# Fitting a minibinder to a GIY-YIG nuclease family protein

How do you cover a surface that is partly oily and partly charged? On this GIY-YIG nuclease family protein, the site spans strands and helices where leucine, valine and tyrosine lie among arginine, lysine and glutamate. Covering nonpolar groups is generally favorable, but polar groups that lose their water need new partners.

Target sequence: MVYYVYILQCSDNSLYTGITTDLKRRISEHNHSEKGAKYTKIRRPVRLVYNEEHTDRSSASKREYEIKKLSRSEKLKIIKRRVDEI

Starting minibinder, 86 residues long: NEEEAERLIKPTVSFDLEDKGTYTARFVVKSLEAAYDPLVRRVMRRKAREYAELSIGEKVPNLPIEFKVKKIKNGAIVLAKIRLPQ

This is the structural model for those sequences.
């Protein structure tokens, strides 16, 4: 089973970090459903700007926690990767 | 087969927040050979398009995807870039 750790850009340009097993469903919930997060419901529309795949829940949960603690600048560094930095 | 090819890659996908026409998916693959394997590349194209569509909220045209490959100690990094027409 694949676990996605993802970052959304909200309408106010803030960044939201989450975890899901179904990216399409969860993004739709964030934008259109009462099942969306409180944070994103008042900042719609939101769009996917980053995701990474994990094969187990433990590694995904740890990564989500790490990303949530990062500053906006640090999150942007994860999202924006320059070719010369690979 | 494609399922085995998917196990050879670890996708990390990022999108250009400042340049609205370019979407880049980043993959780490287990070997340089895998980075050029047609089945692995087919999977990388599918994932890159899939994630771009989730970001923009609509179907992405069947556009050429530019690959860049850099060998690293334990495999390779592959960038798959999609440039949408403006």
């Amino acid at each position: 089973m694949v676990y996605y750790v993802y970052i959304l850009q909200c309408s106010d340009n803030s960044l939201y970090t989450g975890i899901t097993t179904d990216l399409k469903r969860r993004i739709s919930e964030h934008n259109h459903s009462e099942k969306g997060a409180k944070y994103t419901k008042i900042r719609r529309p939101v769009r996917l700007v980053y995701n990474e795949e994990h094969t187990d829940r433990s590694s995904a949960s740890k990564r989500e926690y790490e990303i949530k603690k990062l500053s906006r600048s640090e999150k942007l560094k994860i999202i924006k990767r320059r070719v010369d930095e690979i | 087969n494609e399922e085995e090819a998917e196990r050879l890659i670890k996708p990390t996908v990022s999108f250009d927040l400042e340049d609205k026409g370019t979407y880049t998916a980043r993959f780490v693959v287990k070997s340089l050979e895998a980075a050029y394997d047609p089945l692995v590349r087919r999977v990388m194209r599918r994932k890159a398009r899939e994630y771009a569509e989730l970001s923009i909220g609509e179907k992405v045209p069947n556009l050429p995807i530019e690959f860049k490959v850099k060998k690293i100690k334990n495999g390779a990094i592959v960038l798959a870039k999609i440039r949408l027409p403006q």

All structures and outcomes here come from a computer model, with nothing measured at the bench. Each round applies one or two swaps to the working design, the best so far, and is compared with it. Residues belong to the binder unless marked as the target's.

## Round 1: K47L + L54A

What happens when K47L + L54A removes a charge and shortens a leucine in the third helix?

Result: The modelled interface deteriorates, and both swaps are dropped. Lys47 forms a salt bridge with target Glu53, while Leu54 rests against the target's Leu23, Lys24 and Leu48. Leucine cannot replace the charge, and alanine covers less surface. Either loss could matter, but the variant has no reliable placement to inspect.

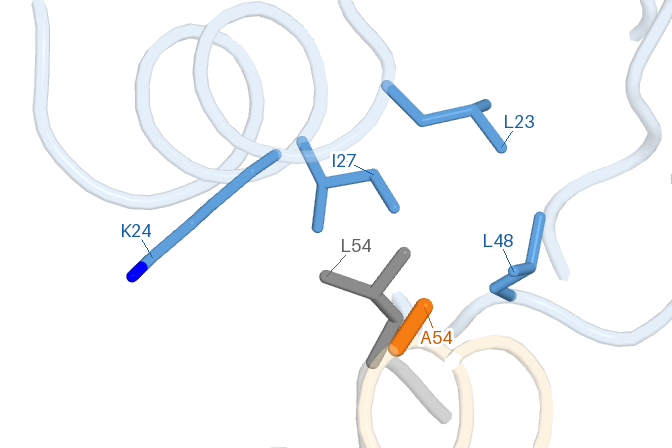
L54A is laid onto the earlier pose, with the old side chain gray, the new one orange, and target Leu23, Lys24, Ile27 and Leu48 blue. Here and below, any dashes link polar atoms that lie close in one sampled model; the text follows the consensus of the predictions, so the two can differ.

## Round 2: Y51L + L79M

How does the design respond to Y51L + L79M, in the third helix and fourth strand?

Result: It is less likely to bind, by the model, and is set aside. Tyr51 lies against target Leu23 and Asn51 and hydrogen-bonds to target Glu53, while Leu79 meets target Val83 and Ile86. Losing tyrosine's ring and hydroxyl is a plausible cause, though the new pose is uncertain and methionine may contribute.

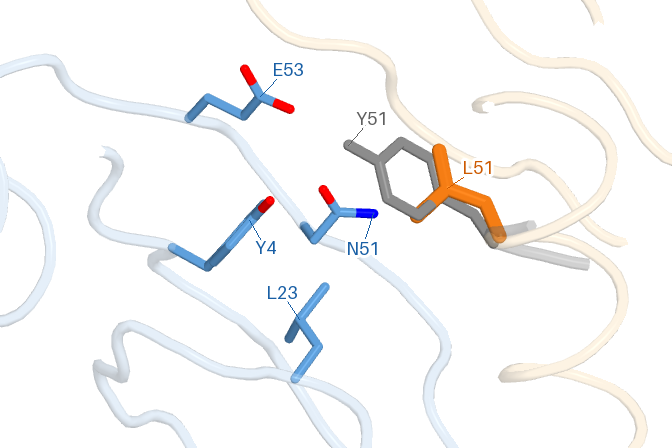
Y51L is shown with target Tyr4, Leu23, Asn51 and Glu53.

## Round 3: P11Y + L17T

What does P11Y + L17T do by adding hydroxyl groups to the first strand?

Result: The pair is predicted to be tolerated, without a gain worth keeping. Tyr11 leans on target Glu53 as proline does. Leu17 only grazes target Arg47 and Val49, and Thr17 still grazes that arginine, so little changes at the interface.

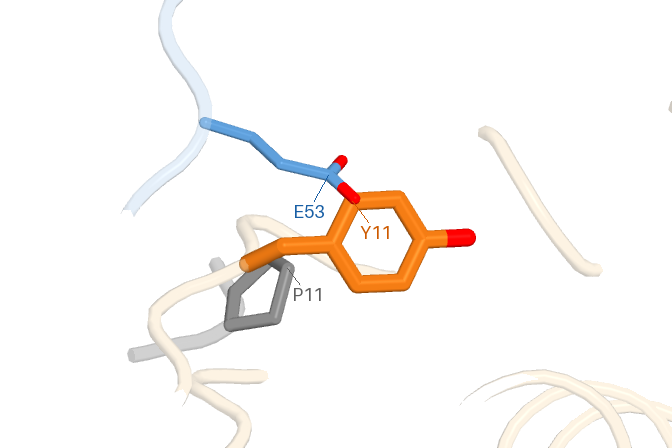
P11Y appears beside target Glu53.

## Round 4: V13F

What follows when V13F puts an aromatic ring on the first strand?

Result: The modelled interface holds level, and valine stays. Phe13 keeps valine's backbone hydrogen bond with target Asn51 and reaches target Leu48. Meanwhile, Phe15 leaves that leucine for target Arg47, so the new ring may simply take over its neighbor's job.

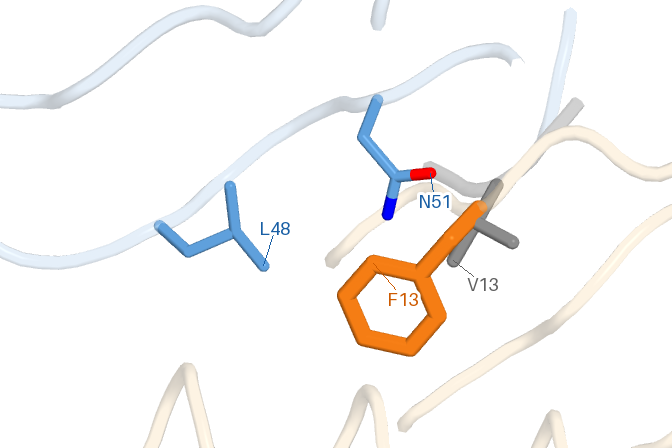
V13F is drawn with target Leu48 and Asn51.

## Round 5: T12Q

How does T12Q, a longer polar side chain on the same strand, fare?

Result: Predicted binding is about the same, so the swap is not kept. Thr12 sits against target Tyr50, whereas Gln12 hydrogen-bonds to target Arg81. Exchanging packing for a polar contact appears to be an even trade here.

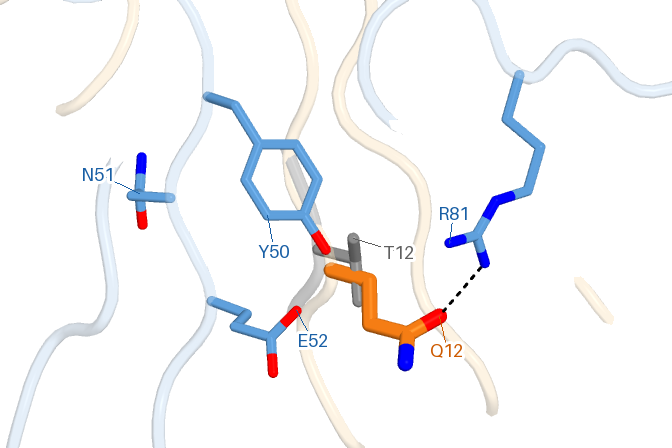
T12Q is shown among target Tyr50, Asn51, Glu52 and Arg81.

## Round 6: S55F

What if S55F replaces a serine in the third helix with phenylalanine?

Result: The swap is predicted to be damaging and is discarded. Ser55 hydrogen-bonds to target Arg47 and to the backbone of target Leu48, nestling against that leucine. Phenylalanine adds bulk and lacks a hydroxyl. With no dependable pose for the variant, this round cannot separate those effects.

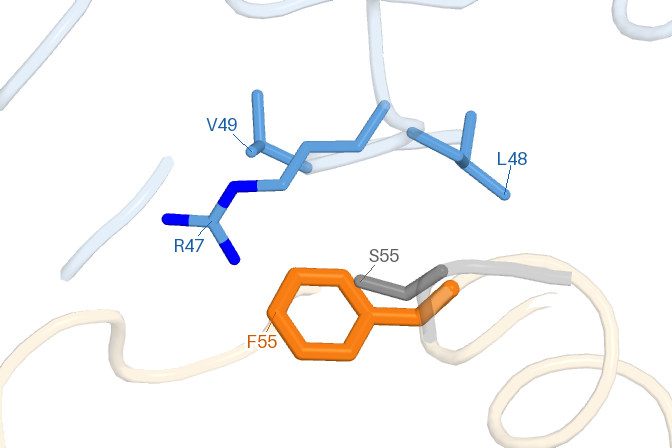
S55F appears with target Arg47, Leu48 and Val49.

## Round 7: F15A + L79R

What comes of F15A + L79R, which trims the first strand and adds a charge to the fourth?

Result: The variant is about as likely to bind, by the model, and the working design stands. Phe15 contacts target Leu48 and Val49, sharing a backbone hydrogen bond with the latter, while Ala15 only skims target Val49 and Ile79. Arg79 reduces leucine's packing to a brush with target Val83. The binder also shifts, and Pro11 leaves target Glu53. These thinner contacts do not explain the unchanged outcome.

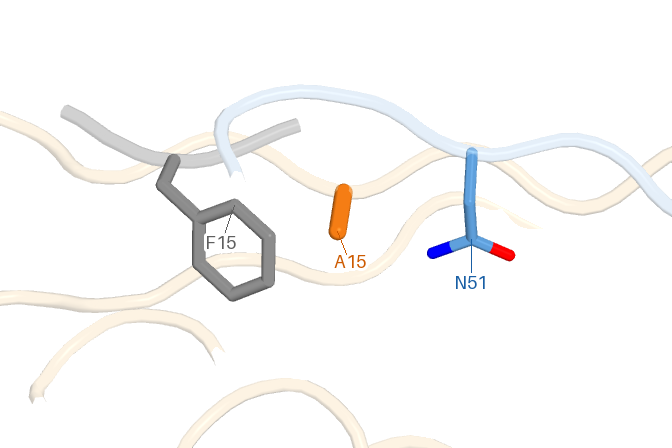
F15A is shown near target Asn51, with the old binder laid onto the new pose.

## Round 8: S55W

How does the third helix take S55W, whose ring system can donate a hydrogen bond?

Result: The modelled interface deteriorates, so serine remains. Its close contacts with target Arg47 and Leu48 give way to an uncertain placement. Both aromatic replacements fare poorly, suggesting limited room beside the target backbone.

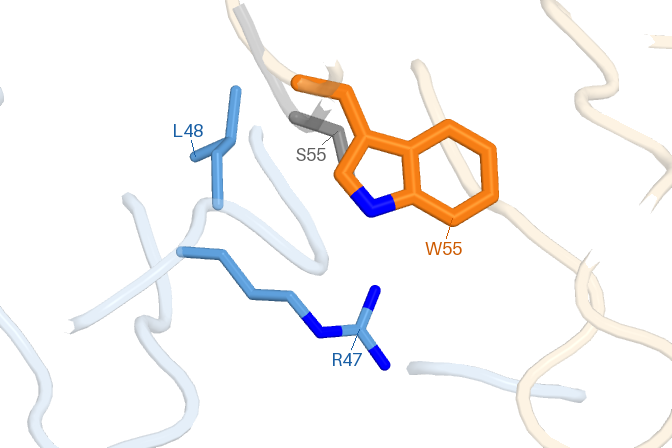
S55W is drawn beside target Arg47 and Leu48.

## Round 9: D16A + G57L

What is the effect of D16A + G57L, which makes the first strand and a loop more nonpolar?

Result: The modelled interface improves, and this becomes the working design. Neither original residue has a consistent target partner. Ala16 now sits against target Ile79, and Leu57 lightly touches the target's Ile27, Asn31, Pro45 and Val46. Added nonpolar coverage may help, although neither swap can be credited alone.

Elsewhere, Phe15 gains contact with target Tyr50. Leu54 gains a backbone hydrogen bond with target Leu48, while Val13 loses its own with target Asn51.

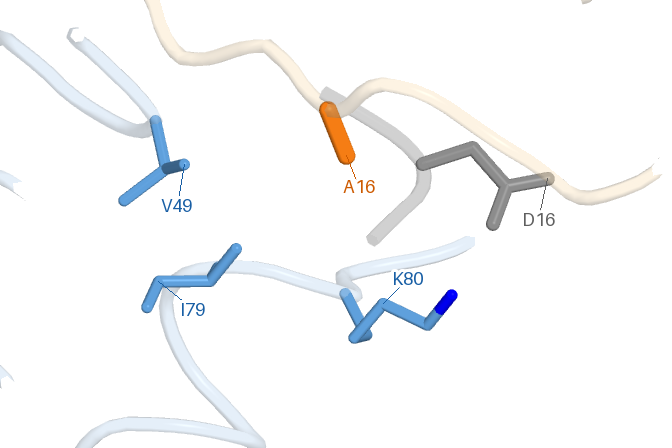
D16A appears with target Val49, Ile79 and Lys80.

## Round 10: Y51D + L54R

What happens when Y51D + L54R brings two charges to the third helix?

Result: The design is far less likely to bind, by the model, and is rejected. Tyr51 engages target Asn51 and Glu53, and Leu54 fits against the target's Leu23, Lys24, Ile27 and Leu48. Aspartate would plausibly repel the glutamate, while arginine would carry charge into a largely oily patch. Both explanations are inferences, since the model cannot place this variant with confidence.

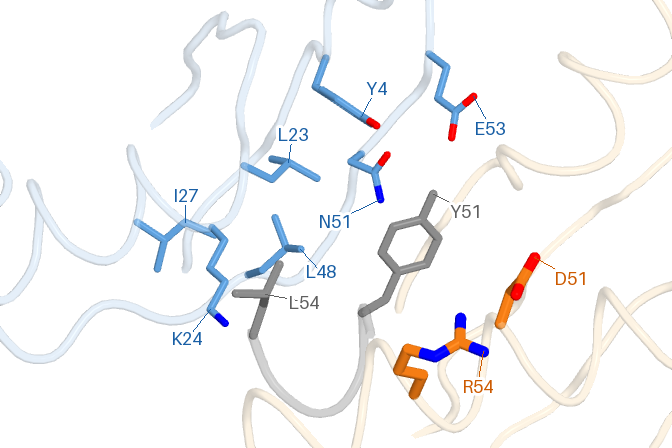
Y51D + L54R is laid onto the earlier pose, with target Tyr4, Leu23, Lys24, Ile27, Leu48, Asn51 and Glu53.

## Round 11: L17I + R26F

How does L17I + R26F, on the first and second strands, compare?

Result: Both swaps together are predicted to be tolerated, but bring no advance and are left behind. Position 17 stays marginal, now grazing target Val49 and Ile79. Arg26 lies against the like-charged target Arg81, and Phe26 removes that repulsion along with most of the contact. Tyr51 gains target Leu48, but Glu6 approaches the like-charged target Glu53. These effects may cancel.

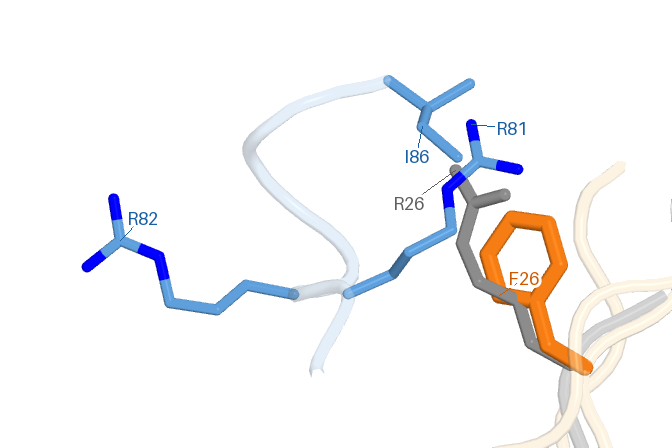
R26F is shown with target Arg81, Arg82 and Ile86.

## Round 12: S14W + I72Y

What do the aromatic rings of S14W + I72Y do in the first strand and a loop?

Result: The modelled interface deteriorates sharply, and neither is kept. Ser14 sits against target Tyr50, whereas Ile72 has no regular partner on the target. Tryptophan may crowd the paired strands, but there is no trustworthy new pose, and the loop swap cannot be ruled out.

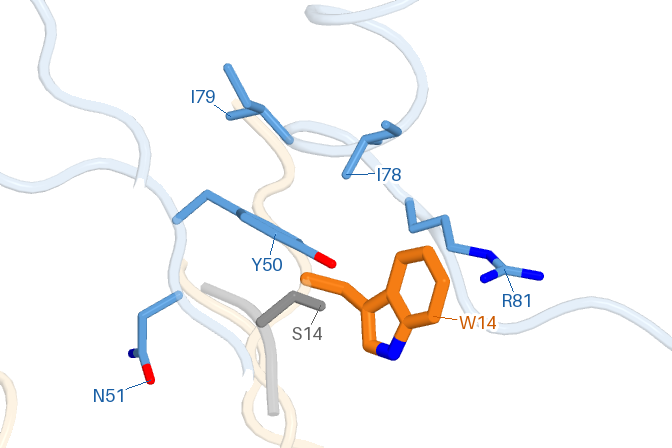
S14W is laid onto the earlier pose beside target Tyr50, Asn51, Ile78, Ile79 and Arg81.

## Round 13: P11S + K81I

Where does P11S + K81I, on the first and fourth strands, take the design?

Result: The pair is predicted to be advantageous and is carried forward. Pro11 has both packing and a backbone hydrogen bond with target Glu53. Ser11 makes no lasting contact, nor does binder position 81 before or after.

Instead, the binder shifts. Thr12 takes over both interactions with that glutamate, Val13 gains target Tyr50, and Phe15 leaves target Val49. Removing proline's backbone constraint may let the strand realign, though that swap is not tested alone.

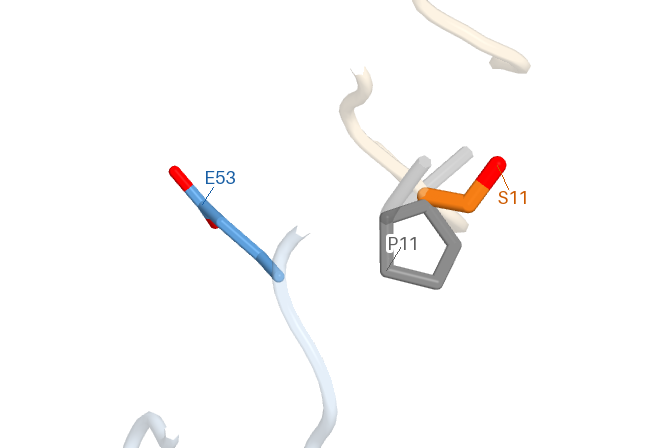
P11S is drawn with target Glu53.

## Round 14: V13N + R26Q

What if V13N + R26Q places amides on the first two strands?

Result: Binding becomes less likely, by the model, so the working design is unchanged. Val13 now presses against target Tyr50 and Glu52, a stretch that Asn13 only skims. Gln26 loses arginine's faint contact with target Ile86, and Phe15 loses target Val83. Weaker packing at position 13 is a reasonable, unproven explanation.

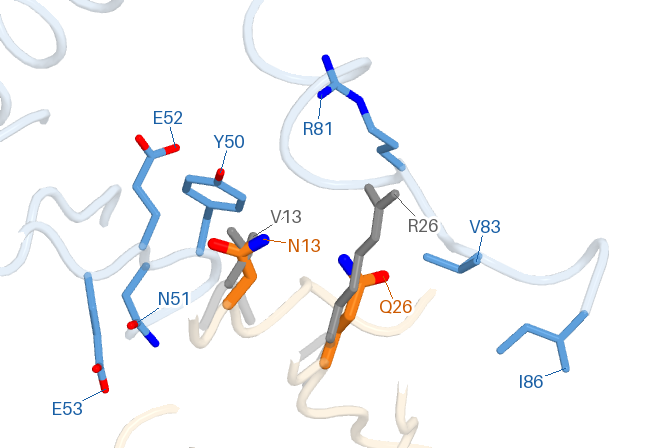
V13N + R26Q appears with target Tyr50, Asn51, Glu52, Glu53, Arg81, Val83 and Ile86.

## Round 15: F15Y + S55A

What happens when F15Y + S55A adds a hydroxyl to the first strand and removes one from the third helix?

Result: The modelled interface improves, and both swaps are adopted. Where Phe15 meets target Val83, Tyr15 lies against target Tyr50, Ile79 and Arg81. Ala55 gives up serine's hydrogen bonds and only brushes target Arg47 and Leu48. Like charges also approach: Glu6 nears target Glu53, and Lys59 nears target Lys24.

Broader ring packing may outweigh these costs. Since serine's hydroxyl is dispensable here, bulk seems the likelier trouble in rounds 6 and 8.

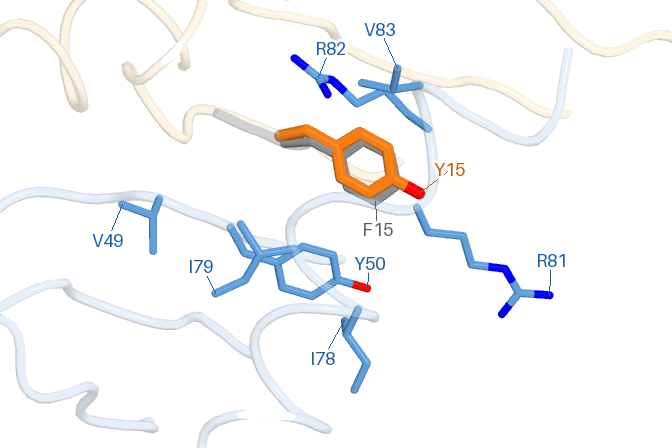
F15Y is shown among target Val49, Tyr50, Ile78, Ile79, Arg81, Arg82 and Val83.

## Round 16: L17D

How does L17D, an acid in place of a first-strand leucine, turn out?

Result: The design is more likely to bind, by the model, and the swap is kept. Leu17 rests on target Ile79 and Lys80, while Asp17 just reaches target Arg82. Tyr23 gains target Leu48 and Val49, Glu6 moves away from target Glu53, and Tyr15 loses target Tyr50 and Arg81. An acid may suit this basic neighborhood, but it forms no clear salt bridge, so the benefit could be indirect.

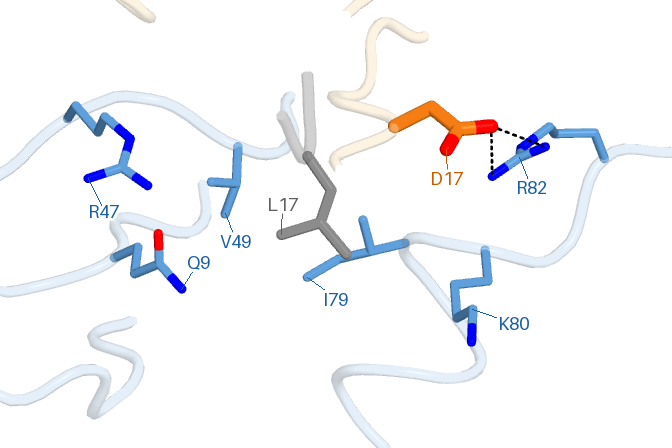
L17D appears with target Gln9, Arg47, Val49, Ile79, Lys80 and Arg82.

## What this target wants

The best design carries P11S + F15Y + D16A + L17D + S55A + G57L + K81I. Its modelled interface is far better than the starting one and is predicted with confidence.

Final sequence: NEEEAERLIKSTVSYADEDKGTYTARFVVKSLEAAYDPLVRRVMRRKAREYAELAILEKVPNLPIEFKVKKIKNGAIVLAIIRLPQ

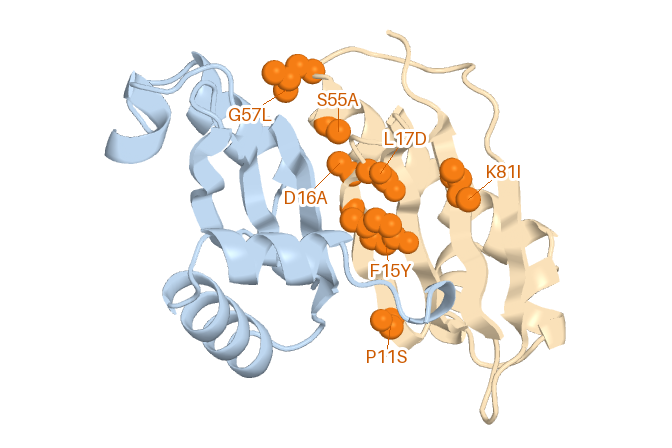
The whole final complex shows the target in pale blue and the binder in pale orange, with side chains that differ from the start as orange spheres.

The predictions favor a binder strand paired backbone to backbone with the target: Thr12, Ser14 and Ala16 bond to target Glu53, Asn51 and Val49, respectively. They favor small side chains at 14 and 16 and a nonpolar one at 13, against target Tyr50 and Glu52. Tyr15 rests on target Arg82, though an earlier design tolerates losing the ring there. Acids appear to suit the strand's end, with Asp17 followed by Glu18, which forms a salt bridge to target Arg47.

Beside this strand, Tyr23 covers target Leu48 and Val49. On the helix, the favored arrangement has positive Lys47 and the hydrogen-bonding Tyr51 facing target Glu53, nonpolar Leu54 in the patch around target Leu23, Ile27 and Leu48, and a small residue at 55.

The predictions argue against large rings at 55. With less certainty, because these swaps come in pairs, they also discourage bulk at 14, an amide at 13, and stripping down or adding charge to the helix's contact residues.